# Designing an antibody Fv against a VOC family protein

The target was a VOC family protein from Alphaproteobacteria, possibly one domain of it. The site covered two helical stretches, a short strand and neighboring loops.

Target sequence: MTAGLGRLILYTHRLEATAAFYSRYFGYEVHRQDGDRIVELRPPASGAVLMLHPAAKGQRQGQSLVKLVFDVKDVEAFCAAAKADGLTFGPIHKAEGYLFANAKDPSGNSISVSSRAFAQGSEKAG

Starting Fv: VH: QVQLQESGPGLVAPSQSLSITCTVSGFSLTVFGVNWVRQPPGKGLEWLGMISDDDNTAYNSALKSRLSISKDNSKSQVFLKMNSLHTDDTARYYCARQIFRNFRYWGQGTTLTVSS VL: DIVLTQSPASLSASVGETVTITCRASGNLYFNLAWYQQKQGKSPQLLVYYADKLADGVPSRFSGSGSGTQYSLKINSLQPEDFGSYYCQHSYNGKWTFGGGTKLEIK

Modelled complex:
């Protein structure tokens, strides 16, 4: 018996802007029931649900050491498209067999786009 | 230079099938999705469907039973097929490159007339 | 399914005037609202995305605004080349929806 990571909760003072960010750039569907304080961001395919929860009055944003990594096949193309659309990633970093770049969401959370999941080294040797 | 160009038969009889090809250049169909949009004469834009970089498709619910979208990545071509044509399907048909939630680049469109 | 209602359906204005076109949604769009311009006989062109971001090459006399279910496109100091049709657009659950359009005609 195993349990998967099903949900991540992001505490935010900028609930609507943060929802719009993940919806726009990563295709999440926004789901919210009347009277619910939480917004669910459901992934377009597989993956964990992101839940946006209002932050407590004194809670500072961007303090997590956690980074959300999104798998993309072509990091250069993604970053160029994002820049034209108003999201600027940092420098593209070259690793062994893949690329990645970093940005922050509207709540100050660290995110990355990475081609590591598609690298040749991630395939079994034949 | 991102470009899209539609080509199709121009005139088709009712009840027949349509195939329109969108030929793209300046980007890879393995990276960006393509959407189909039509516009009947004097009317507004109607989204028809899309094919993603990962071959996922989605269609306008009202037309889903008659539509099929496919692509050939190696030829840089996307295909729109529509069965059981009506005169109401007379329109200009566009393909557009999807980036995130927007269509930044459009073809010039090709006109389909469905007439006896 | 989100429904987009544009108003007005048509509008007459003179060069130099300022006009506003509205797009009302049946649910929260979370700023994922775009505006397209279509001149007669031409393909649509993206003007505004993410509610208030101008696409490359769009003159600053165009501006988008709004939040929630209410969004607007404002055109300051109309120029002769601004006459044509305008459409709002939203996407949800892998499907796209256009508003019904607004035709902007010269007086």
């Amino acid at each position: 018996m195993t349990a998967g990571l099903g949900r991540l909760i992001l505490y935010t003072h900028r609930l609507e802007a943060t929802a719009a960010f993940y919806s726009r750039y990563f295709g999440y569907e926004v789901h919210r029931q009347d009277g619910d304080r939480i917004v669910e961001l459901r992934p377009p395919a597989s993956g964990a649900v992101l839940m946006l929860h209002p932050a407590a009055k004194g809670q500072r944003q961007g303090q997590s050491l956690v980074k959300l990594v999104f798998d993309v096949k072509d990091v250069e193309a993604f970053c160029a498209a994002a820049k034209a659309d108003g999201l600027t990633f940092g420098p593209i970093h070259k690793a062994e067999g893949y690329l990645f770049a970093n940005a922050k969401d509207p709540s100050g959370n660290s995110i990355s786009v990475s081609s590591r999941a598609f690298a040749q080294g991630s395939e079994k040797a034949g | 230079q991102v470009q899209l160009q539609e080509s199709g038969p121009g005139l088709v009889a009712p009840s027949q099938s349509l195939s329109i090809t969108c030929t793209v250049s300046g980007f890879s169909l393995t990276v960006f999705g393509v959407n189909w949009v039509r516009q009947p004469p004097g009317k507004g834009l109607e989204w028809l469907g899309m094919i993603s970089d990962d071959d996922n498709t989605a269609y306008n619910s009202a037309l889903k039973s008659r539509l099929s979208i496919s692509k050939d990545n190696s030829k840089s071509q996307v295909f729109l097929k529509m069965n059981s044509l009506h005169t109401d399907d007379t329109a200009r048909y566009y393909c557009a490159r999807q980036i995130f939630r927007n269509f930044r680049y459009w073809g010039q469109g090709t006109t389909l007339t469905v007439s006896s | 399914d989100i429904v987009l209602t544009q108003s007005p359906a048509s509008l007459s204005a003179s060069v130099g005037e300022t006009v506003t076109i509205t797009c009302r949604a049946s649910g929260n769009l979370y700023f994922n609202l775009a505006w397209y311009q279509q001149k007669q006989g031409k393909s649509p062109q993206l003007l505004v995305y993410y509610a208030d971001k101008l696409a490359d090459g769009v003159p600053s006399r165009f501006s988008g605004s709004g939040s929630g279910t209410q969004y607007s496109l404002k055109i300051n100091s109309l120029q002769p080349e601004d006459f044509g049709s305008y459409y709002c657009q939203h996407s949800y659950n892998g499907k796209w929806t256009f508003g019904g359009g607004t035709k902007l005609e010269i007086k």

Every structure and binding effect here came from computation, not experiment. Antibody residues are marked HC (heavy chain) or LC (light chain), and unmarked residues belong to the target. Numbering runs sequentially along each chain. Each variant was built on and compared with the current lead, initially the starting Fv.

## 1. HC Arg101Gly with LC Tyr30Asp, Phe31Tyr and Tyr92Trp

In CDR-H3, HC Arg101 hydrogen-bonded to Ser23 and the Tyr28 backbone. In CDR-L1, LC Tyr30 and LC Phe31 lay against Glu16 and Ala20, while LC Tyr92 in CDR-L3 contacted Glu29 and Val30.

The modelled interaction got far weaker. No reliable pose emerged, so the loss could not be traced to any one replacement.

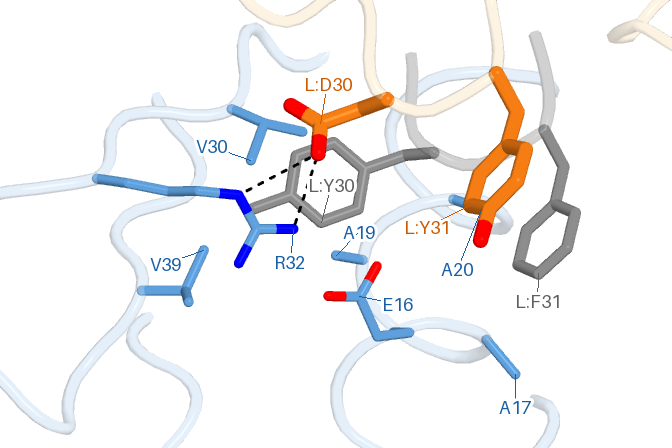
LC Tyr30Asp and Phe31Tyr near Glu16, Ala20 and Val30, with old side chains gray, new ones orange and target residues blue. Only one of the repeated predictions is pictured each time, with dashes for its possible hydrogen bonds; the text counts only contacts that most of the models share.

## 2. HC Phe100Leu and Arg101Tyr with LC Tyr50Trp and Asn93Lys

HC Phe100 nestled among Tyr25, Phe78, Ala81 and Ala82, next to the hydrogen-bonding HC Arg101. LC Tyr50 in CDR-L2 covered Ala20 and Arg24, and LC Asn93 grazed Glu29.

This set was expected to hurt badly, and its placement was again uncertain. Both variants so far had removed HC Arg101, making that loss a plausible but unproven cause.

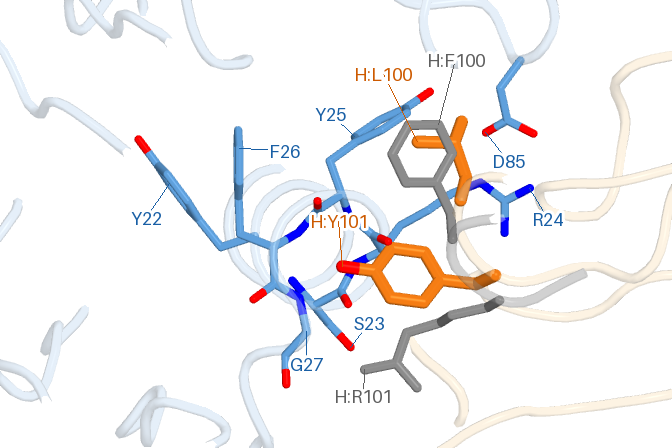
HC Arg101Tyr and Phe100Leu, overlaid on the earlier pose, near Ser23, Arg24 and Tyr25.

## 3. LC Tyr49Leu

Framework residue LC Tyr49 rested on Arg24 and Asp85 and hydrogen-bonded to the backbone of Ala84 and Asp85.

Leucine was superior by the score and became the current lead. It kept only the packing against Asp85, while LC Lys53 also reached Asp85 and HC Phe32 met Ala77. The smaller side chain may have let the Fv settle better, outweighing the lost hydrogen bonds.

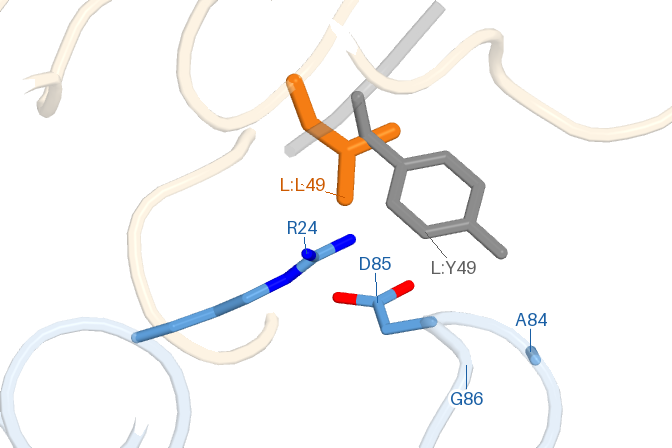
LC Tyr49Leu beside Arg24, Ala84 and Asp85.

## 4. HC Arg104Pro

HC Arg104, near the end of CDR-H3, formed a salt bridge with Asp85.

The modelled interaction was essentially unchanged, and the current lead stayed. Proline made no lasting target contact, though LC Leu49 gained one with Arg24. The salt bridge apparently added little, as is common for exposed ion pairs.

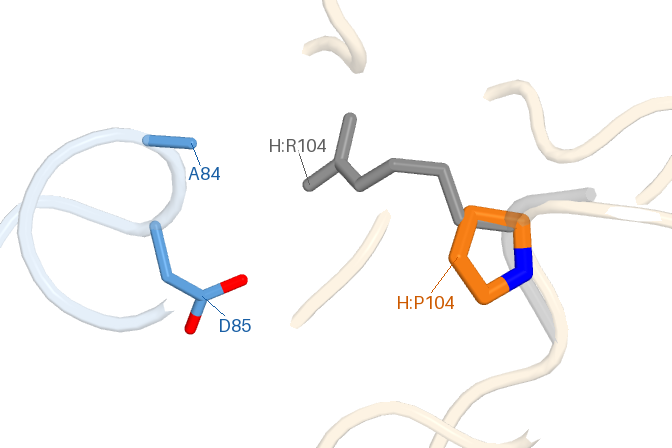
HC Arg104Pro near Ala84 and Asp85.

## 5. LC Tyr30Thr

By now, the large ring of LC Tyr30 leaned only on Val30.

Threonine was expected to help and was carried forward. It fitted against Ala19, Ala20 and Val30 and hydrogen-bonded to Arg32. A short, branched side chain probably suited the shallow alanine surface, with its hydroxyl serving the polar neighbor.

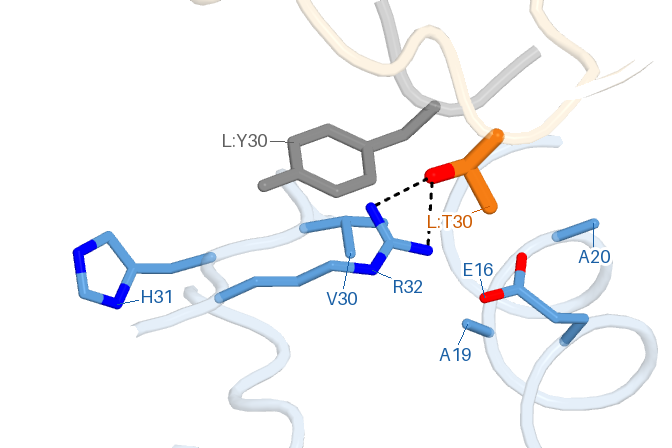
LC Tyr30Thr among Ala19, Ala20, Val30 and Arg32.

## 6. LC Tyr92Phe

LC Tyr92 lay against Glu29 on the target's strand.

The variant was about level by the score and was not adopted. Phenylalanine kept that contact, suggesting the hydroxyl was dispensable.

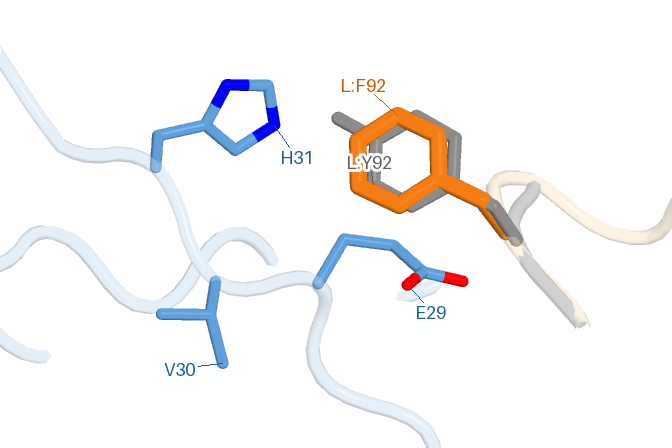
LC Tyr92Phe next to Glu29, Val30 and His31.

## 7. LC Asn32Gln

LC Asn32 in CDR-L1 had no stable target contact in the current lead.

With glutamine, the modelled interaction got weaker. The longer side chain hydrogen-bonded to the Ala20 backbone and touched Arg24, but HC Arg101 lost its hydrogen bond to the Gly27 backbone. In this background, the new contacts may have come at the expense of a more valuable one.

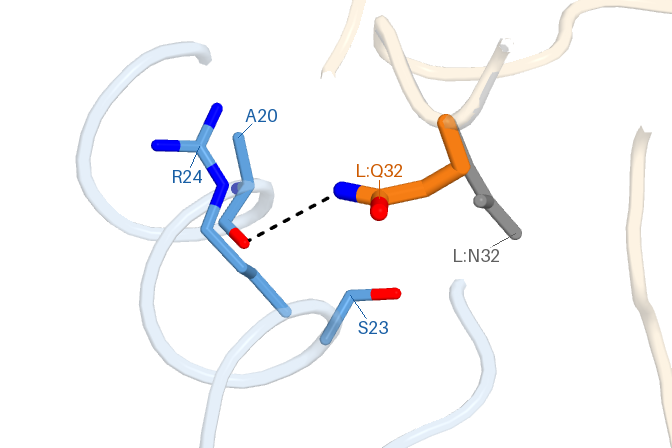
LC Asn32Gln facing Ala20, Ser23 and Arg24.

## 8. LC Asn28Arg, Leu49Gln, Lys53Leu and Tyr92Val

LC Asn28 skimmed Arg32, LC Leu49 and LC Lys53 both pressed on Asp85, and LC Tyr92 covered Glu29.

The combination was far inferior by the score. LC Gln49 hydrogen-bonded to Asp85, but the other new residues made little or no contact, and LC Thr30 slipped off Ala19 and Ala20. Poorer packing and the removal of a positive charge near Asp85 could both have contributed.

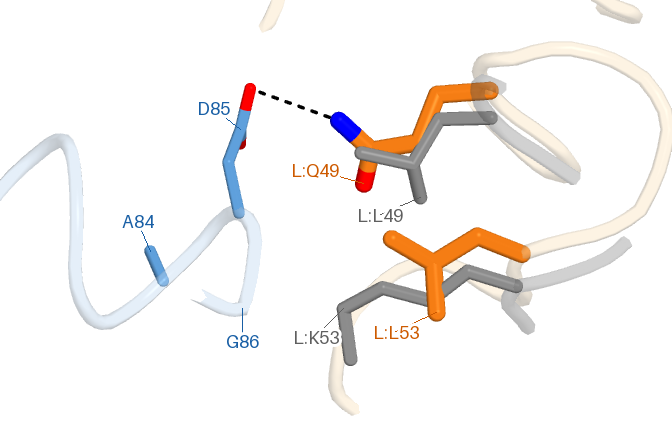
LC Lys53Leu and Leu49Gln around Ala84, Asp85 and Gly86.

## 9. HC Arg101Thr

HC Arg101 hydrogen-bonded to the Ser23 side chain and the backbone of Ser23, Gly27 and Tyr28, and formed a salt bridge with Glu29.

This single replacement was expected to hurt severely. Threonine merely rested on Arg24, and LC Thr30 lost much of its footing. Arginine's length and guanidinium group probably let it serve several backbone carbonyls and a carboxylate at once, which threonine could not imitate.

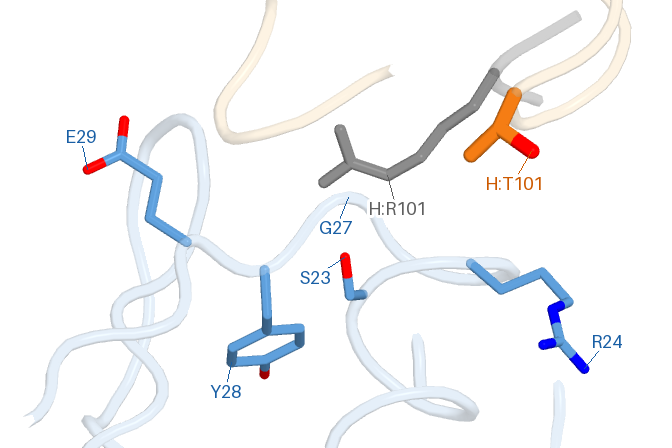
HC Arg101Thr beside Ser23, Gly27, Tyr28 and Glu29.

## 10. HC Asn102Lys with LC Asn32Gln, Gly94Arg and Lys95Arg

HC Asn102 only brushed Asp85, and LC Gly94 in CDR-L3 only brushed Glu29. LC Asn32 and LC Lys95 had no persistent target contacts.

The modelled interaction got stronger, and all four replacements entered the current lead. HC Lys102 formed a salt bridge with Asp85, and LC Gln32 reached the Ala20 backbone and Arg24. LC Arg94 grazed Glu29 and Pro44, while LC Arg95 stayed clear. Added positive charge near acidic residues may have helped, but this variant could not apportion credit, and LC Asn32Gln alone had been unfavorable.

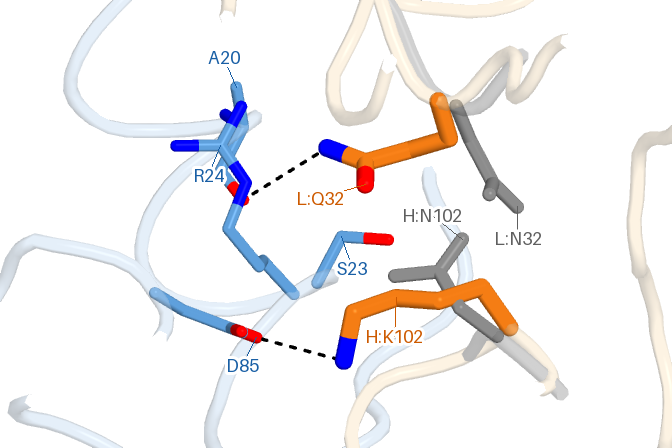
LC Asn32Gln and HC Asn102Lys with Ala20, Arg24 and Asp85.

## 11. LC Lys53Asp

LC Lys53 in CDR-L2 sat against Asp85.

Reversing its charge made the modelled interaction much weaker. Although aspartate formed a salt bridge with Arg24, contacts were lost at HC Arg101 and in CDR-L1. A negative charge near Asp85 probably cost more than the new ion pair returned.

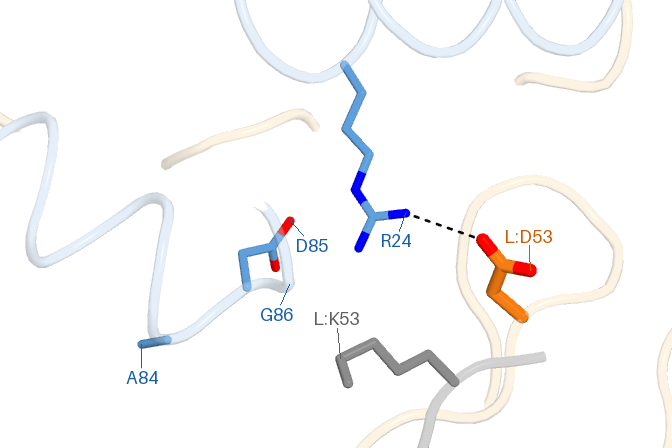
LC Lys53Asp near Arg24 and Asp85.

## 12. LC Arg94Ser

LC Arg94 made only glancing contact with Glu29 and Pro44.

Serine proved far inferior by the score. It had no steady target contact, and CDR-L1 lost packing on Ala19 and Ala20 through LC Thr30, though LC Phe31 picked up Ala19. The faint contacts of LC Arg94 did not explain so large an effect, but longer-range attraction to Glu29 or an influence on loop shape might have.

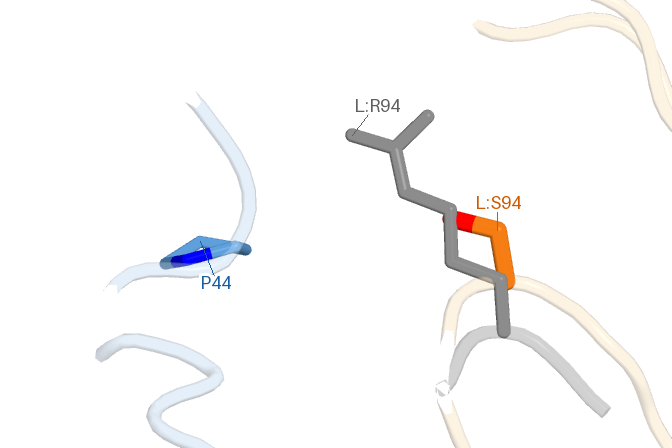
LC Arg94Ser near Pro44.

## 13. LC Phe31Leu

LC Phe31 lightly touched Glu16, Ala20 and Arg24.

Leucine was expected neither to help nor to hurt appreciably, so the current lead stood. It settled against Glu16 and Ala20, suggesting that this spot did not need an aromatic ring.

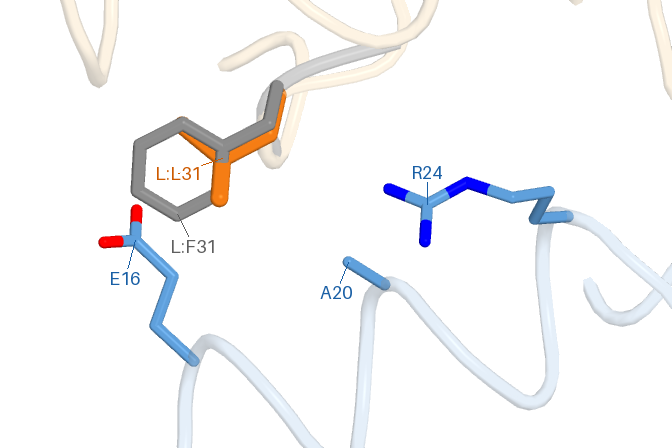
LC Phe31Leu beside Glu16, Ala20 and Arg24.

## 14. HC Phe100Met with LC Phe31Trp, Asn93Asp and Arg94Tyr

HC Phe100 contacted Arg24, Tyr25, Phe78, Ala81 and Ala82, and the backbone of LC Asn93 hydrogen-bonded to Glu29. LC Phe31 and LC Arg94 made only light contacts.

Together these were expected to hurt greatly. Methionine kept most of the hydrophobic packing and tryptophan spread onto Ala19 and Val30, but HC Arg101 let go of Ser23. LC Asp93 put a negative charge beside Glu29 just as LC Arg94 was removed, so electrostatics was a plausible culprit, though nothing isolated it.

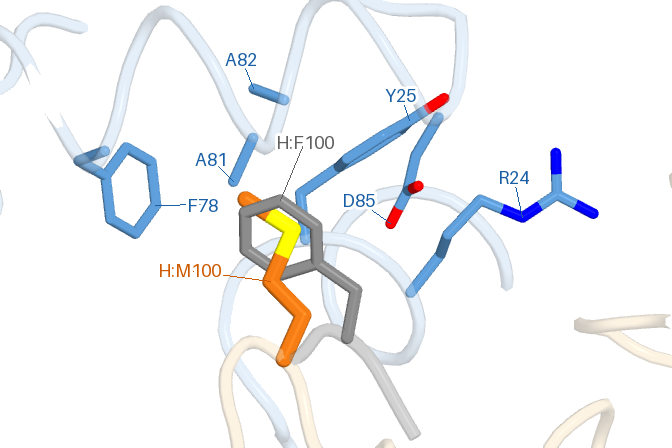
HC Phe100Met among Tyr25, Phe78, Ala81 and Ala82.

## 15. HC Arg101Thr in the updated background

HC Arg101 still linked Ser23, Gly27, Tyr28 and Glu29, now with HC Lys102 as its neighbor.

The modelled interaction again got far weaker. Threonine scarcely reached Ser23 and Arg24, and LC Asn93 lost its hydrogen bond to Glu29. The positive charges added elsewhere apparently could not substitute for this network.

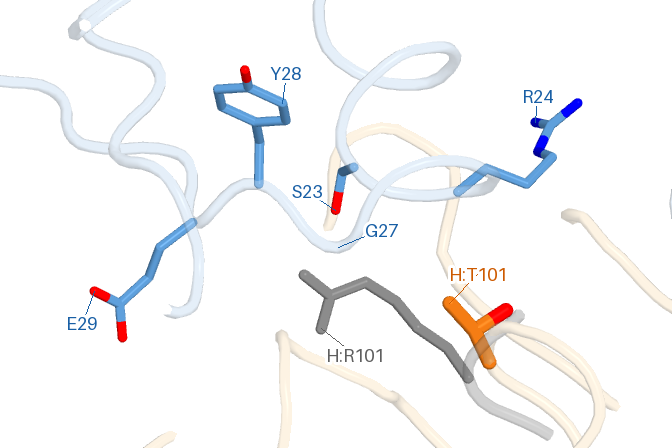
HC Arg101Thr near Ser23, Arg24 and Glu29.

## 16. LC Gln32Asn

LC Gln32 hydrogen-bonded to the Ala20 backbone and lay against Arg24.

The reversion was roughly equal by the score, and glutamine stayed. Asparagine hydrogen-bonded to Ser23 instead. Either amide seemed acceptable in this background, so the gain in variant 10 probably came from the other replacements.

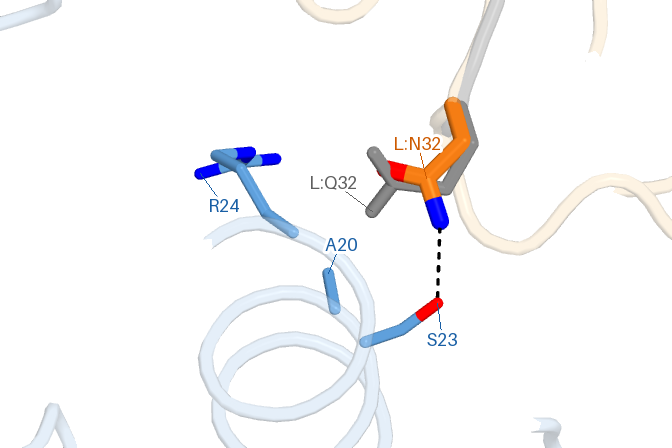
LC Gln32Asn facing Ala20, Ser23 and Arg24.

## 17. HC Arg101Asp and Lys102Arg with LC Asn28Trp and Tyr92Gln

HC Arg101 held its network from Ser23 to Glu29, and HC Lys102 paired with Asp85. LC Asn28 rested on Arg32, and LC Tyr92 on Glu29.

This variant was far inferior by the score. HC Arg102 preserved the Asp85 salt bridge, but the other new residues hardly met the target. Aspartate is poorly suited to carbonyls and a glutamate, making HC Arg101Asp the likeliest cause, although it was not tested alone.

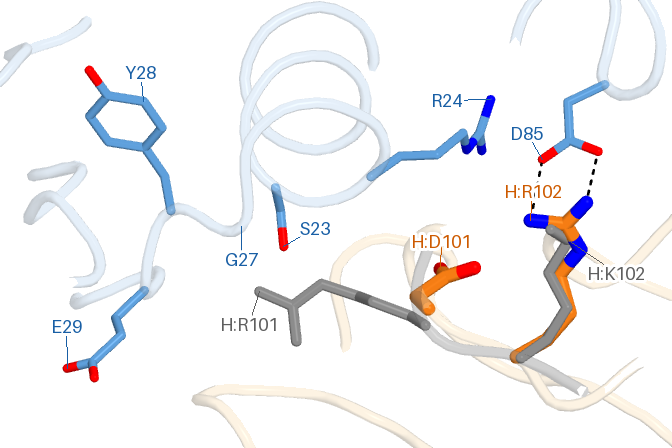
HC Arg101Asp and Lys102Arg with Ser23, Glu29 and Asp85.

## What the predictions favored

The best design overall was variant 10, which carried HC Asn102Lys and LC Tyr30Thr, Asn32Gln, Tyr49Leu, Gly94Arg and Lys95Arg. It was far superior to the start by the score, with a confidently predicted interface.

Final Fv: VH: QVQLQESGPGLVAPSQSLSITCTVSGFSLTVFGVNWVRQPPGKGLEWLGMISDDDNTAYNSALKSRLSISKDNSKSQVFLKMNSLHTDDTARYYCARQIFRKFRYWGQGTTLTVSS VL: DIVLTQSPASLSASVGETVTITCRASGNLTFQLAWYQQKQGKSPQLLVLYADKLADGVPSRFSGSGSGTQYSLKINSLQPEDFGSYYCQHSYNRRWTFGGGTKLEIK

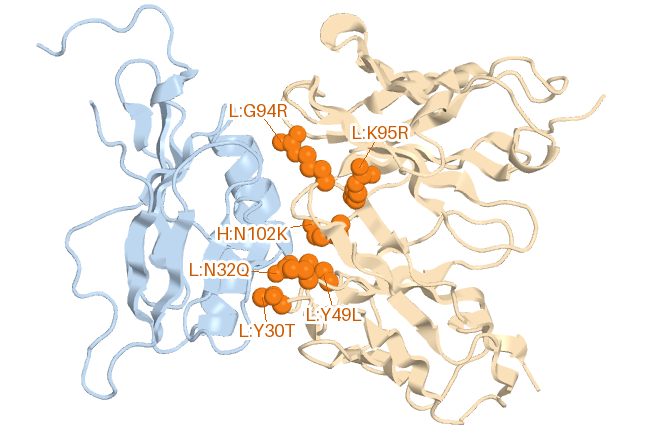
The final complex, with the target pale blue, the binder pale orange and side chains differing from the start as orange spheres.

Above all, the predictions favored arginine at HC 101, engaging Glu29 and the backbone of Ser23, Gly27 and Tyr28. Beside it, HC Phe100 covered the hydrophobic patch of Tyr25, Phe78, Ala81 and Ala82, although it was never replaced alone.

Positive charge was favored around the acidic residues: lysine at LC 53 and probably HC 102 near Asp85, and arginine at LC 94 near Glu29. Smaller side chains beat tyrosine at two positions, with threonine at LC 30 against Ala19, Ala20 and Val30, and leucine at LC 49 against Asp85. HC 104 tolerated proline, LC 31 leucine and LC 92 phenylalanine, while the preferred amide at LC 32 depended on context.

The predictions argued against removing HC Arg101 or LC Arg94, and against placing acidic side chains near Asp85 or, less certainly, Glu29. A new hydrogen bond or salt bridge was not enough to improve predicted binding when established contacts were lost along with it.